Researcher: The target is a cupin from Chloroflexota: MPLDISSVPRPEWTPLAQEGCVNVKGKILLIQDNLTIALLRFEPGGMIPERSADYPTDVVCLEGGGFTGVGNEEGELSPGYKALWPADELHRLWTEDESMVALMIEHYTPGG

The starting nanobody is: EVQLVESGGGLVQPGGSLRLSCAASGFTFSNYIMSWVRQAPGKGLEWIGHILRSGNTEYNPSLKSLVTISRDNSKNTLYLQMNSLRAEDTATYYCATSLSVLFPGYLVYWGQGTTVTVSS

In silico complex, binder last:
Amino acid sequence: MPLDISSVPRPEWTPLAQEGCVNVKGKILLIQDNLTIALLRFEPGGMIPERSADYPTDVVCLEGGGFTGVGNEEGELSPGYKALWPADELHRLWTEDESMVALMIEHYTPGG
Amino acid sequence: EVQLVESGGGLVQPGGSLRLSCAASGFTFSNYIMSWVRQAPGKGLEWIGHILRSGNTEYNPSLKSLVTISRDNSKNTLYLQMNSLRAEDTATYYCATSLSVLFPGYLVYWGQGTTVTVSS
Repeated sequence: MPLDISSVPRPEWTPLAQEGCVNVKGKILLIQDNLTIALLRFEPGGMIPERSADYPTDVVCLEGGGFTGVGNEEGELSPGYKALWPADELHRLWTEDESMVALMIEHYTPGG
Repeated sequence: EVQLVESGGGLVQPGGSLRLSCAASGFTFSNYIMSWVRQAPGKGLEWIGHILRSGNTEYNPSLKSLVTISRDNSKNTLYLQMNSLRAEDTATYYCATSLSVLFPGYLVYWGQGTTVTVSS
């Protein structure tokens, strides 16, 4: 199979449309059948409010810093660290005084 | 082959209600997050909402009070109930599959659409 080099999407940063999301934009880098990779950019005071998904997600802080929580536990997220949002558990992600750039890896598995 | 076929569109008077259906085939319907989006004439796509495999729903905040999404996995069918329709709800309505809860506009498969016209 020959080497296949192709472009990835280069969309503009787009505000997240879901209820309660404020001061956060995102863009998709890669979509495959079992994997979505996106970037998130938070201004200070940015928020993705509590929600769940029926698939797990890794959130990796690349720049700046913020906070994430799963259920009743919360913690700081700083560059070089990541958190796992397990499937079906309530999770949240936000900034306070700093901005943040995070990589989001959604592990979608149809049917399990 | 994957198919999503919307139906139930048509002319409806202001204040009326309408239920749209989306018949799915060619894939295991119960394994997918399903979404409704619409496009009014001359406008871009507007996300209406989605329903997870668990049955949990999320909606566009501006439409949340007017719409309800449900699914019947035994019939491979997605539904959109719309109430208190207004002229501004005139649009082509599409069902689609999604792989991301946070990026609902990135749709993998979607249908041809069904047109709803709200007019006296």

Modeller: All structures and binding changes here are computed predictions, not measurements.

Researcher: The first trial makes Y32→F and I33→L in the binder's CDR1, with L52→S in CDR2. What happens?

Modeller: It is predicted to bind more weakly than the start, which remains the running best. Originally, Y32 rests on target P110, I33 on target Y55 and Y108, and L52 on target D54. The variant cannot be placed reliably, so its contacts offer no explanation.

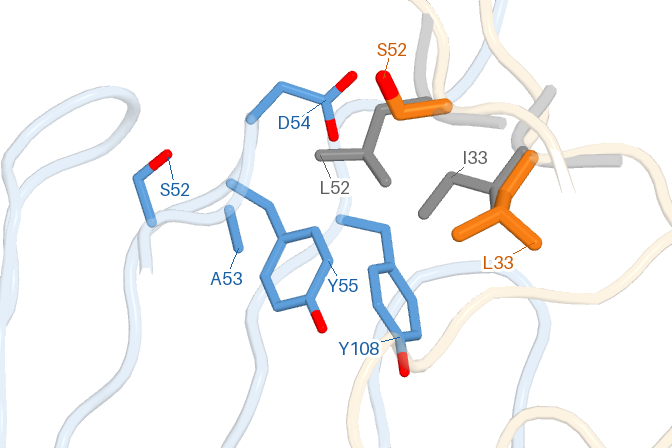
I33→L and L52→S near target D54, Y55 and Y108, with old side chains gray, new ones orange and target residues blue. In every panel, a dashed line is a polar contact in that particular model; the text counts only contacts that most of the models share.

Researcher: What about N31→S alone, in CDR1?

Modeller: It outperforms the start in silico and becomes the running best. Asparagine has a backbone hydrogen bond to target Y108 and lies against P110 and G111. The smaller serine settles on target G111, bonding backbone to backbone, which may suit that loop in this pose.

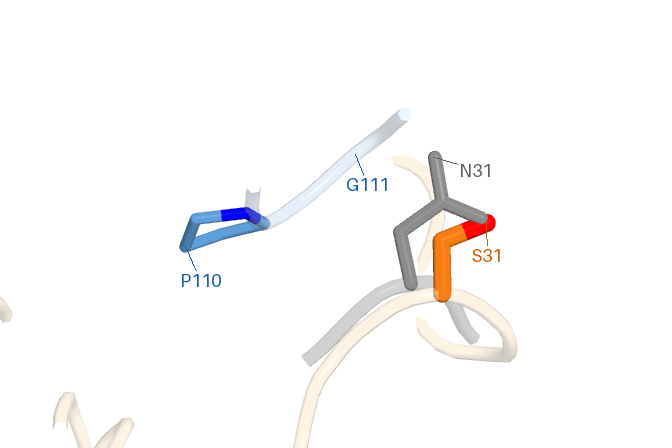
N31→S beside target P110 and G111.

Researcher: Keeping S31, how do S54→N and E58→D in CDR2 fare with P104→Y in CDR3?

Modeller: Together they underperform in silico. N54 gains a backbone hydrogen bond to target D54, and Y104 leans on target Q18, but E58's salt bridge to target R51 disappears. Aspartate may be too short to reach, though its effect is not isolated.

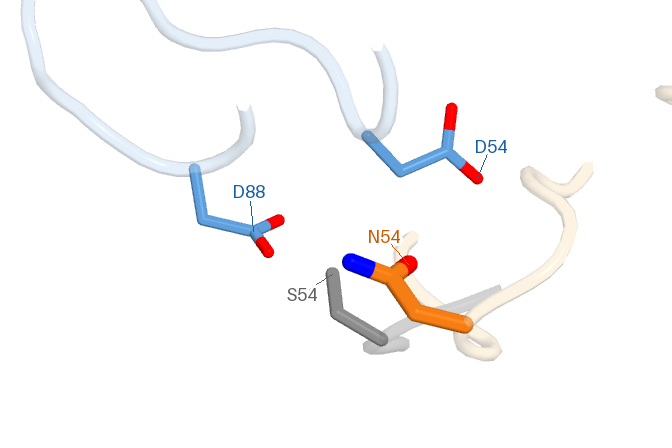
S54→N near target D54 and D88.

Researcher: And S54→N and P104→Y with S31→N instead?

Modeller: Predicted binding is weaker than for the running best. N54 hydrogen-bonds to target D88, and Y104 to the backbone of target A17. However, N31 only grazes the target loop that serine held, and binder Y32 and I33 lose contacts, possibly outweighing those gains.

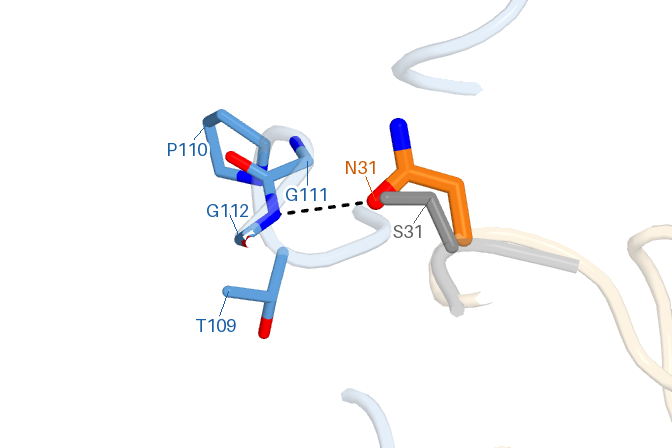
S31→N near target P110 and G111, with the old binder laid onto the new pose.

Researcher: Suppose S54→N and P104→Y come with G105→D, in CDR3.

Modeller: That variant is predicted to bind far more tightly, and all three substitutions carry forward. Where glycine had no lasting contact, D105 forms a salt bridge with target R10 and touches A17. The pose shifts, with N54 bonding to target D54 and D88, and Y104 lying against target A17 and Q18. The new charge pair is a plausible contributor, but G105→D is never tried alone.

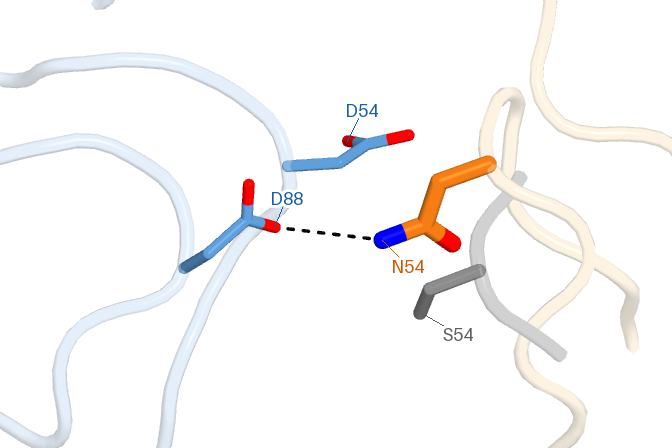
S54→N with target D54 and D88.

Researcher: On that design, what comes of S31→N with V101→P and V108→I in CDR3?

Modeller: It outperforms in silico and becomes the running best. N31 now bonds to the backbone of target D33 rather than G111, and binder T28 also engages D33. The longer I108 reaches target I31, adding hydrophobic contact that valine lacked. P101 stays against target Y55 but gives up valine's backbone hydrogen bond; proline may compensate by stiffening the loop. Their contributions cannot be separated.

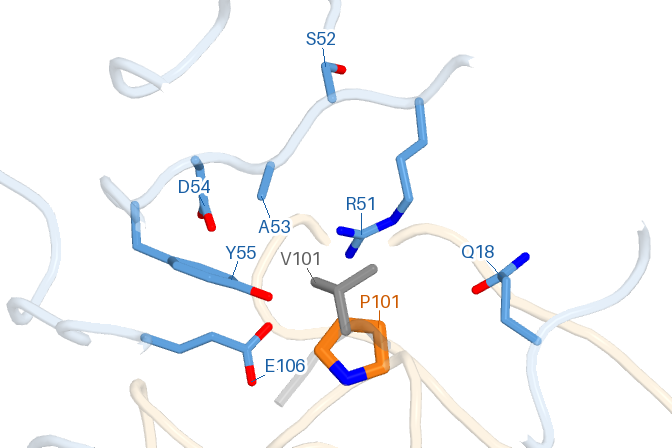
V101→P among target Q18, R51, Y55 and E106.

Researcher: With those three retained, how does L99→H in CDR3 do?

Modeller: It is predicted to bind more weakly. Leucine simply rests against target Y108, whereas histidine also touches target I31 and L35 and hydrogen-bonds to D33, T36 and Y108. Binder N31 and S100 lose their contacts with Y108, however. More contacts at one position may not repay disturbing the neighbours.

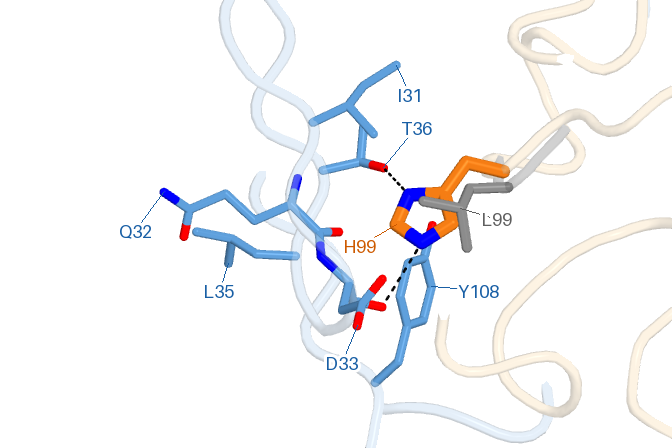
L99→H among target I31, D33, T36 and Y108.

Researcher: And L99→F?

Modeller: It underperforms the running best by a wide margin in silico. Phenylalanine still meets target Y108, but binder T28 and N31 lose their hydrogen bonds to target D33. The bulkier ring may displace CDR1, despite being hydrophobic like leucine.

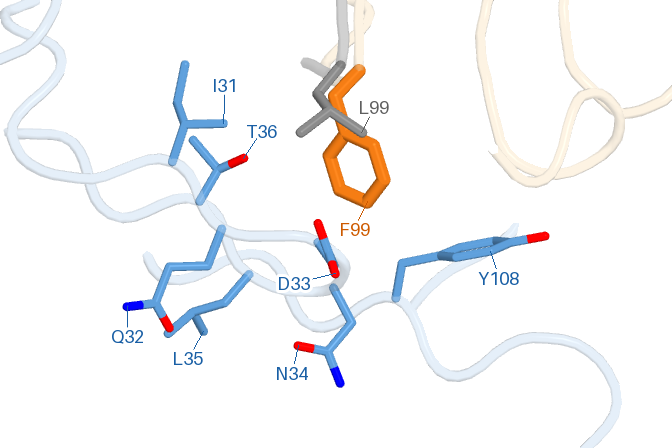
L99→F near target I31, D33 and Y108.

Researcher: What about L99→A, P101→N and D105→S, all in CDR3?

Modeller: Much weaker binding is predicted. A99 trades packing against target Y108 for a backbone hydrogen bond, N101 only brushes target Y55, and neutral S105 loses the salt bridge to target R10. Nonpolar contact and charge pairing vanish together, and either could matter.

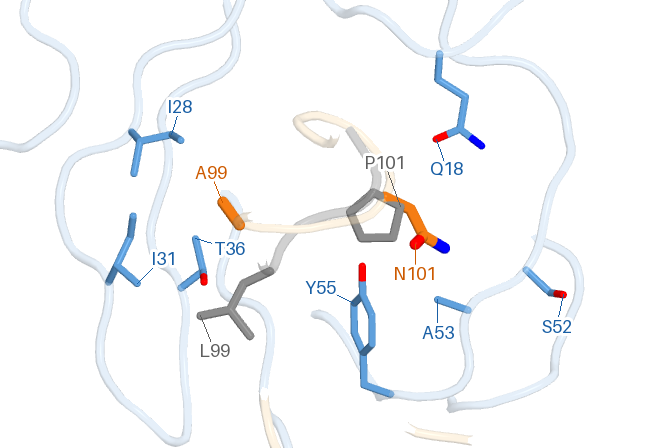
L99→A and P101→N near target Q18, I31, T36 and Y55.

Researcher: How does N31→D fare in CDR1?

Modeller: This single substitution is predicted to bind far more weakly. D31 contacts target P110 and G111 instead of D33 and Y108, and binder T28 also lets go of D33. Aspartate is about the size of asparagine, so repulsion from the acidic target D33 is a reasonable inference.

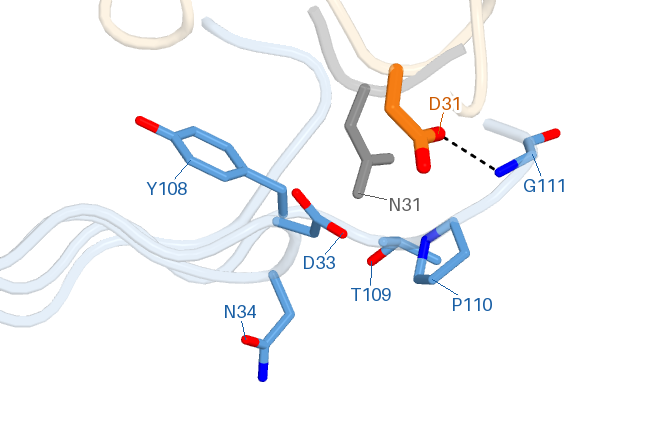
N31→D near target D33, Y108, P110 and G111.

Researcher: What does P101→Y do in CDR3?

Modeller: It underperforms in silico. Tyrosine replaces proline's packing against target Y55 with a backbone hydrogen bond, and reaches target Q18 and R51. Meanwhile binder T28 and N31 lose their bonds to target D33, suggesting that accommodating the large ring costs contact elsewhere.

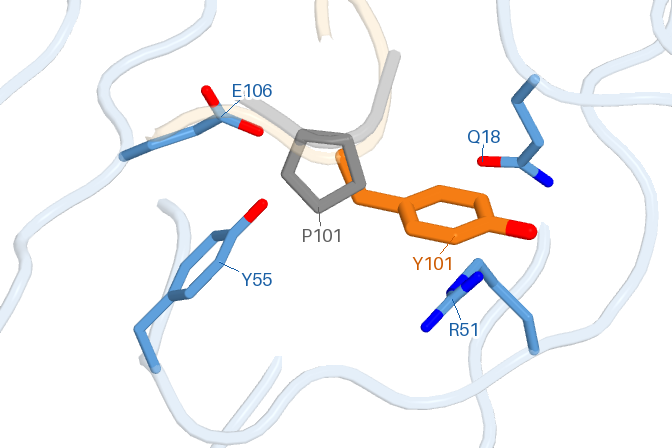
P101→Y among target Q18, R51, Y55 and E106.

Researcher: And N54→L, in CDR2?

Modeller: Modelled binding is much weaker. Asparagine in the running best only skims target D54, as does leucine, while binder S100 loses its backbone bond to target Y108. The contacts do not explain so large a drop.

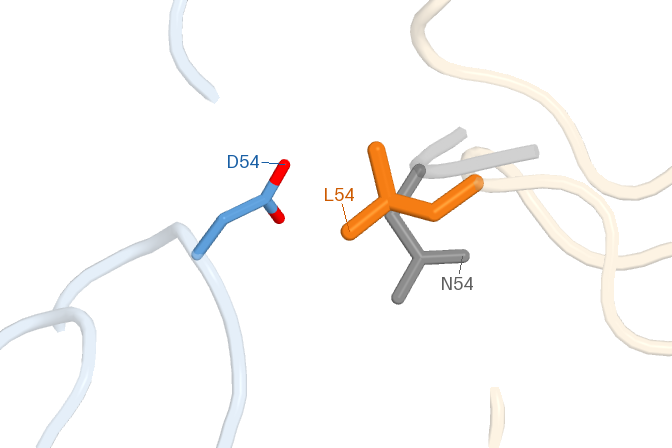
N54→L beside target D54.

Researcher: Take S100→D, L102→D and Y106→V, in CDR3.

Modeller: They underperform heavily in silico. S100 had hydrogen-bonded to E106 on a target strand, and L102 had nestled against target Q18, I48, R51 and M104. Both aspartates now sit near that glutamate and probably repel it, although D102 gains a salt bridge to target R51. V106 keeps target I28 but loses tyrosine's reach to P9, R10 and I31, and the pose moves.

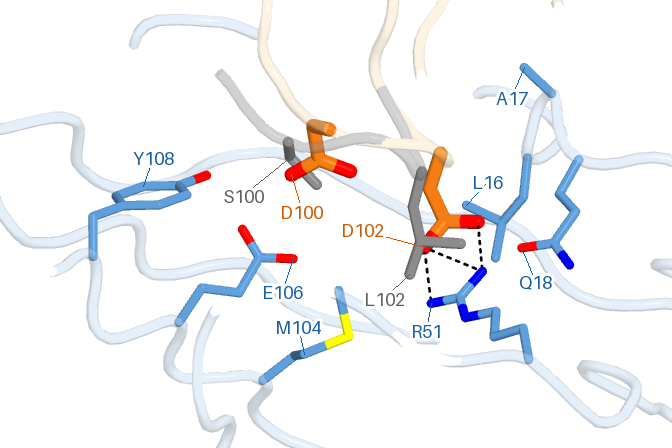
L102→D and S100→D near target R51, M104 and E106.

Researcher: What about S100→K and I108→M in CDR3, with F27→N in CDR1?

Modeller: This combination is expected to bind far more weakly. K100 bonds to target T36 and lies against Y55 and E106, but forms no salt bridge and loses serine's bonds to E106 and Y108. M108 still meets target I31, and position 27 stays marginal. Binder T28 and N31 lose their bonds to target D33. Lysine may be too long here, though it is not tested alone.

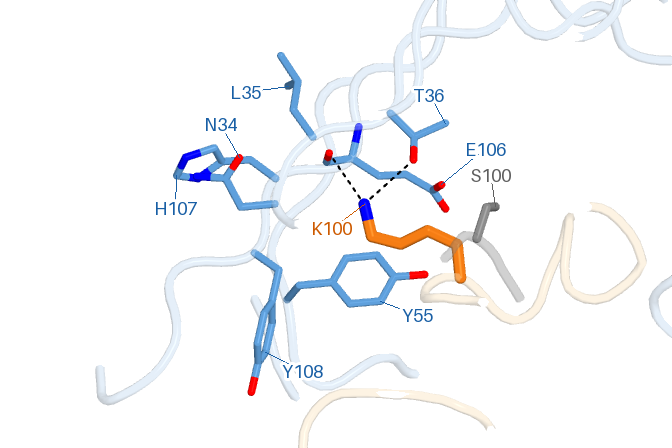
S100→K among target T36, Y55, E106 and Y108.

Researcher: And E58→L in CDR2, with S100→H and L102→S in CDR3?

Modeller: The prediction is much weaker binding, with no dependable pose. E58 has no stable target contact in the running best, whereas S100 bonds to target E106 and L102 sits against target I48 and M104. That casts suspicion on the CDR3 substitutions without proving it.

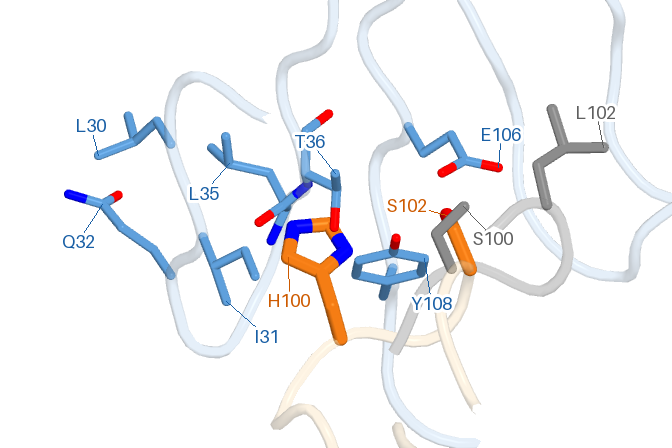
L102→S and S100→H near target T36, E106 and Y108, with the variant laid onto the earlier design's pose.

Researcher: How do F27→R and N31→L in CDR1 fare with L99→T in CDR3?

Modeller: They underperform greatly in silico. R27 gains a salt bridge to target D33, which phenylalanine hardly reached, and T99 adds hydrogen bonds to target T36 and Y108. But L31 cannot make asparagine's side-chain bond to the backbone of target D33, and binder T28 loses its bonds there too. The new charge pair apparently cannot make up for the losses.

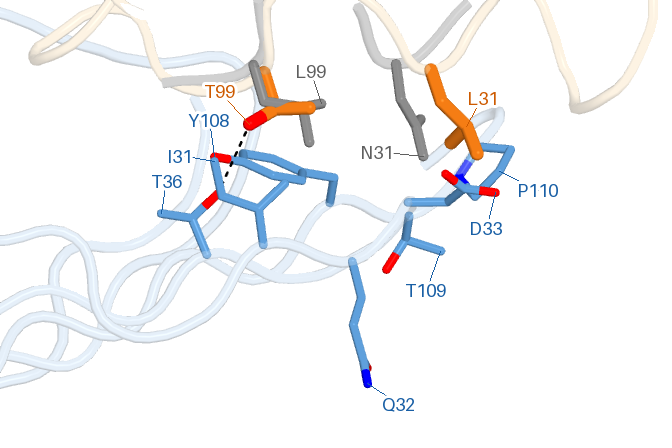
L99→T and N31→L near target D33, T36, Y108 and P110.

Researcher: What follows from L102→V, F103→I and Y104→R, in CDR3?

Modeller: Far weaker binding is predicted. In the running best, L102 meets target I48 and M104, F103 covers target L16 and the strand residues G26, I28 and A38, and Y104 rests on target A17. Smaller branched side chains might underfill this largely nonpolar surface, but the variant's placement is too uncertain to tell.

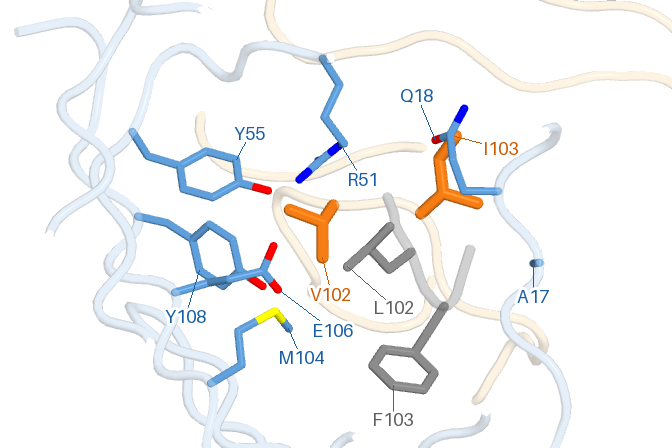
F103→I and L102→V near target A17, Q18, R51 and M104, with the variant laid onto the earlier design's pose.

Researcher: And N54→S in CDR2, with L99→F and Y104→E in CDR3?

Modeller: The variant underperforms sharply in silico. No trustworthy pose shows what replaces the contacts of L99 with target Y108 or Y104 with target A17. L99→F is already very costly alone, so this says little about the other two.

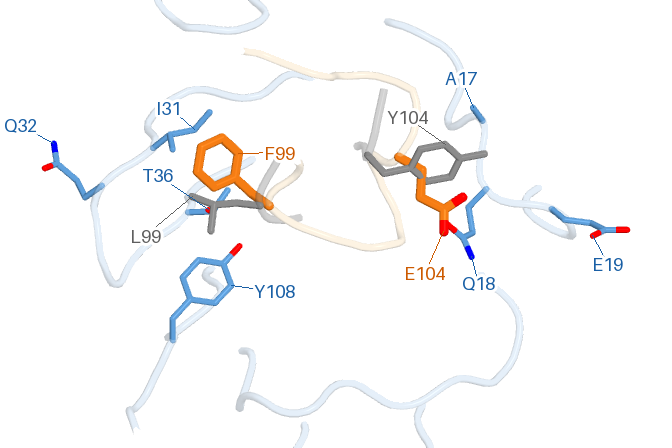
L99→F and Y104→E near target A17, Q18, I31 and Y108.

Researcher: What about F27→R, R53→H and F103→I, one in each CDR?

Modeller: It is predicted to bind much more weakly, and its new contacts are unresolved. R53 had formed a salt bridge with target D54, which the shorter, mostly neutral histidine is unlikely to preserve. Isoleucine also removes the aromatic ring lying against target I28 and A38. Either loss could contribute.

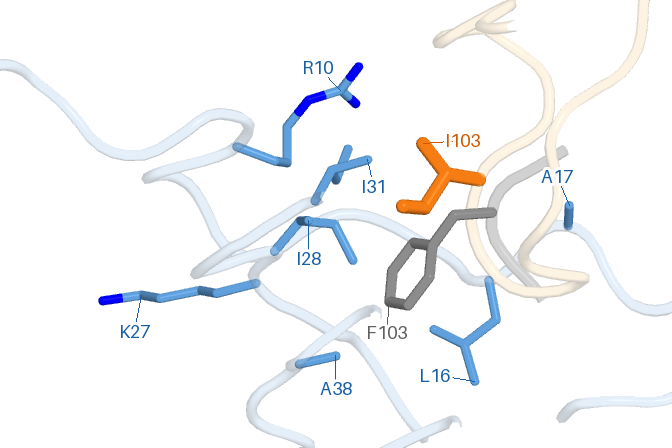
F103→I near target L16, I28 and A38.

Researcher: Which design is best overall?

Modeller: The one from the sixth trial, predicted to bind far more tightly than the start, with a confidently modelled interface. It carries S54→N, V101→P, P104→Y, G105→D and V108→I, with position 31 back to asparagine.

Its sequence is: EVQLVESGGGLVQPGGSLRLSCAASGFTFSNYIMSWVRQAPGKGLEWIGHILRNGNTEYNPSLKSLVTISRDNSKNTLYLQMNSLRAEDTATYYCATSLSPLFYDYLIYWGQGTTVTVSS

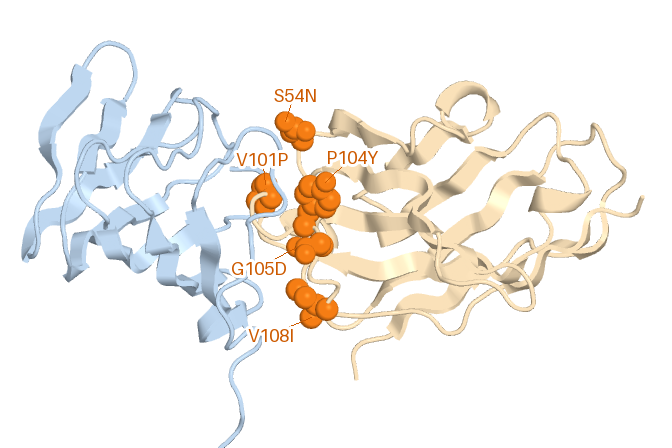
The whole final complex, with the target pale blue, the binder pale orange and side chains that differ from the start as orange spheres.

Researcher: What does this target want from a binder?

Modeller: The predictions favor a largely hydrophobic CDR3: L102 against target I48 and M104, aromatic F103 and Y106 around target I28, Y104 on target A17, and I108 on target I31. Leucine at 99 and proline at 101, against target Y108 and Y55, do better than the aromatic replacements tried.

Around that core, they favor well-matched polar groups: small S100 bonding to target E106, acidic D105 facing target R10, basic R53 facing target D54, and neutral T28, N31 and Y32 hydrogen-bonding to target D33. Asparagine is preferred to leucine at binder position 54, for unclear reasons. Many of these preferences rest on grouped substitutions or contacts alone.

They disfavor acidic side chains near target D33 or E106, smaller residues at binder positions 102 and 103, and substitutions that gain local contacts while costing CDR1 its hydrogen bonds to target D33.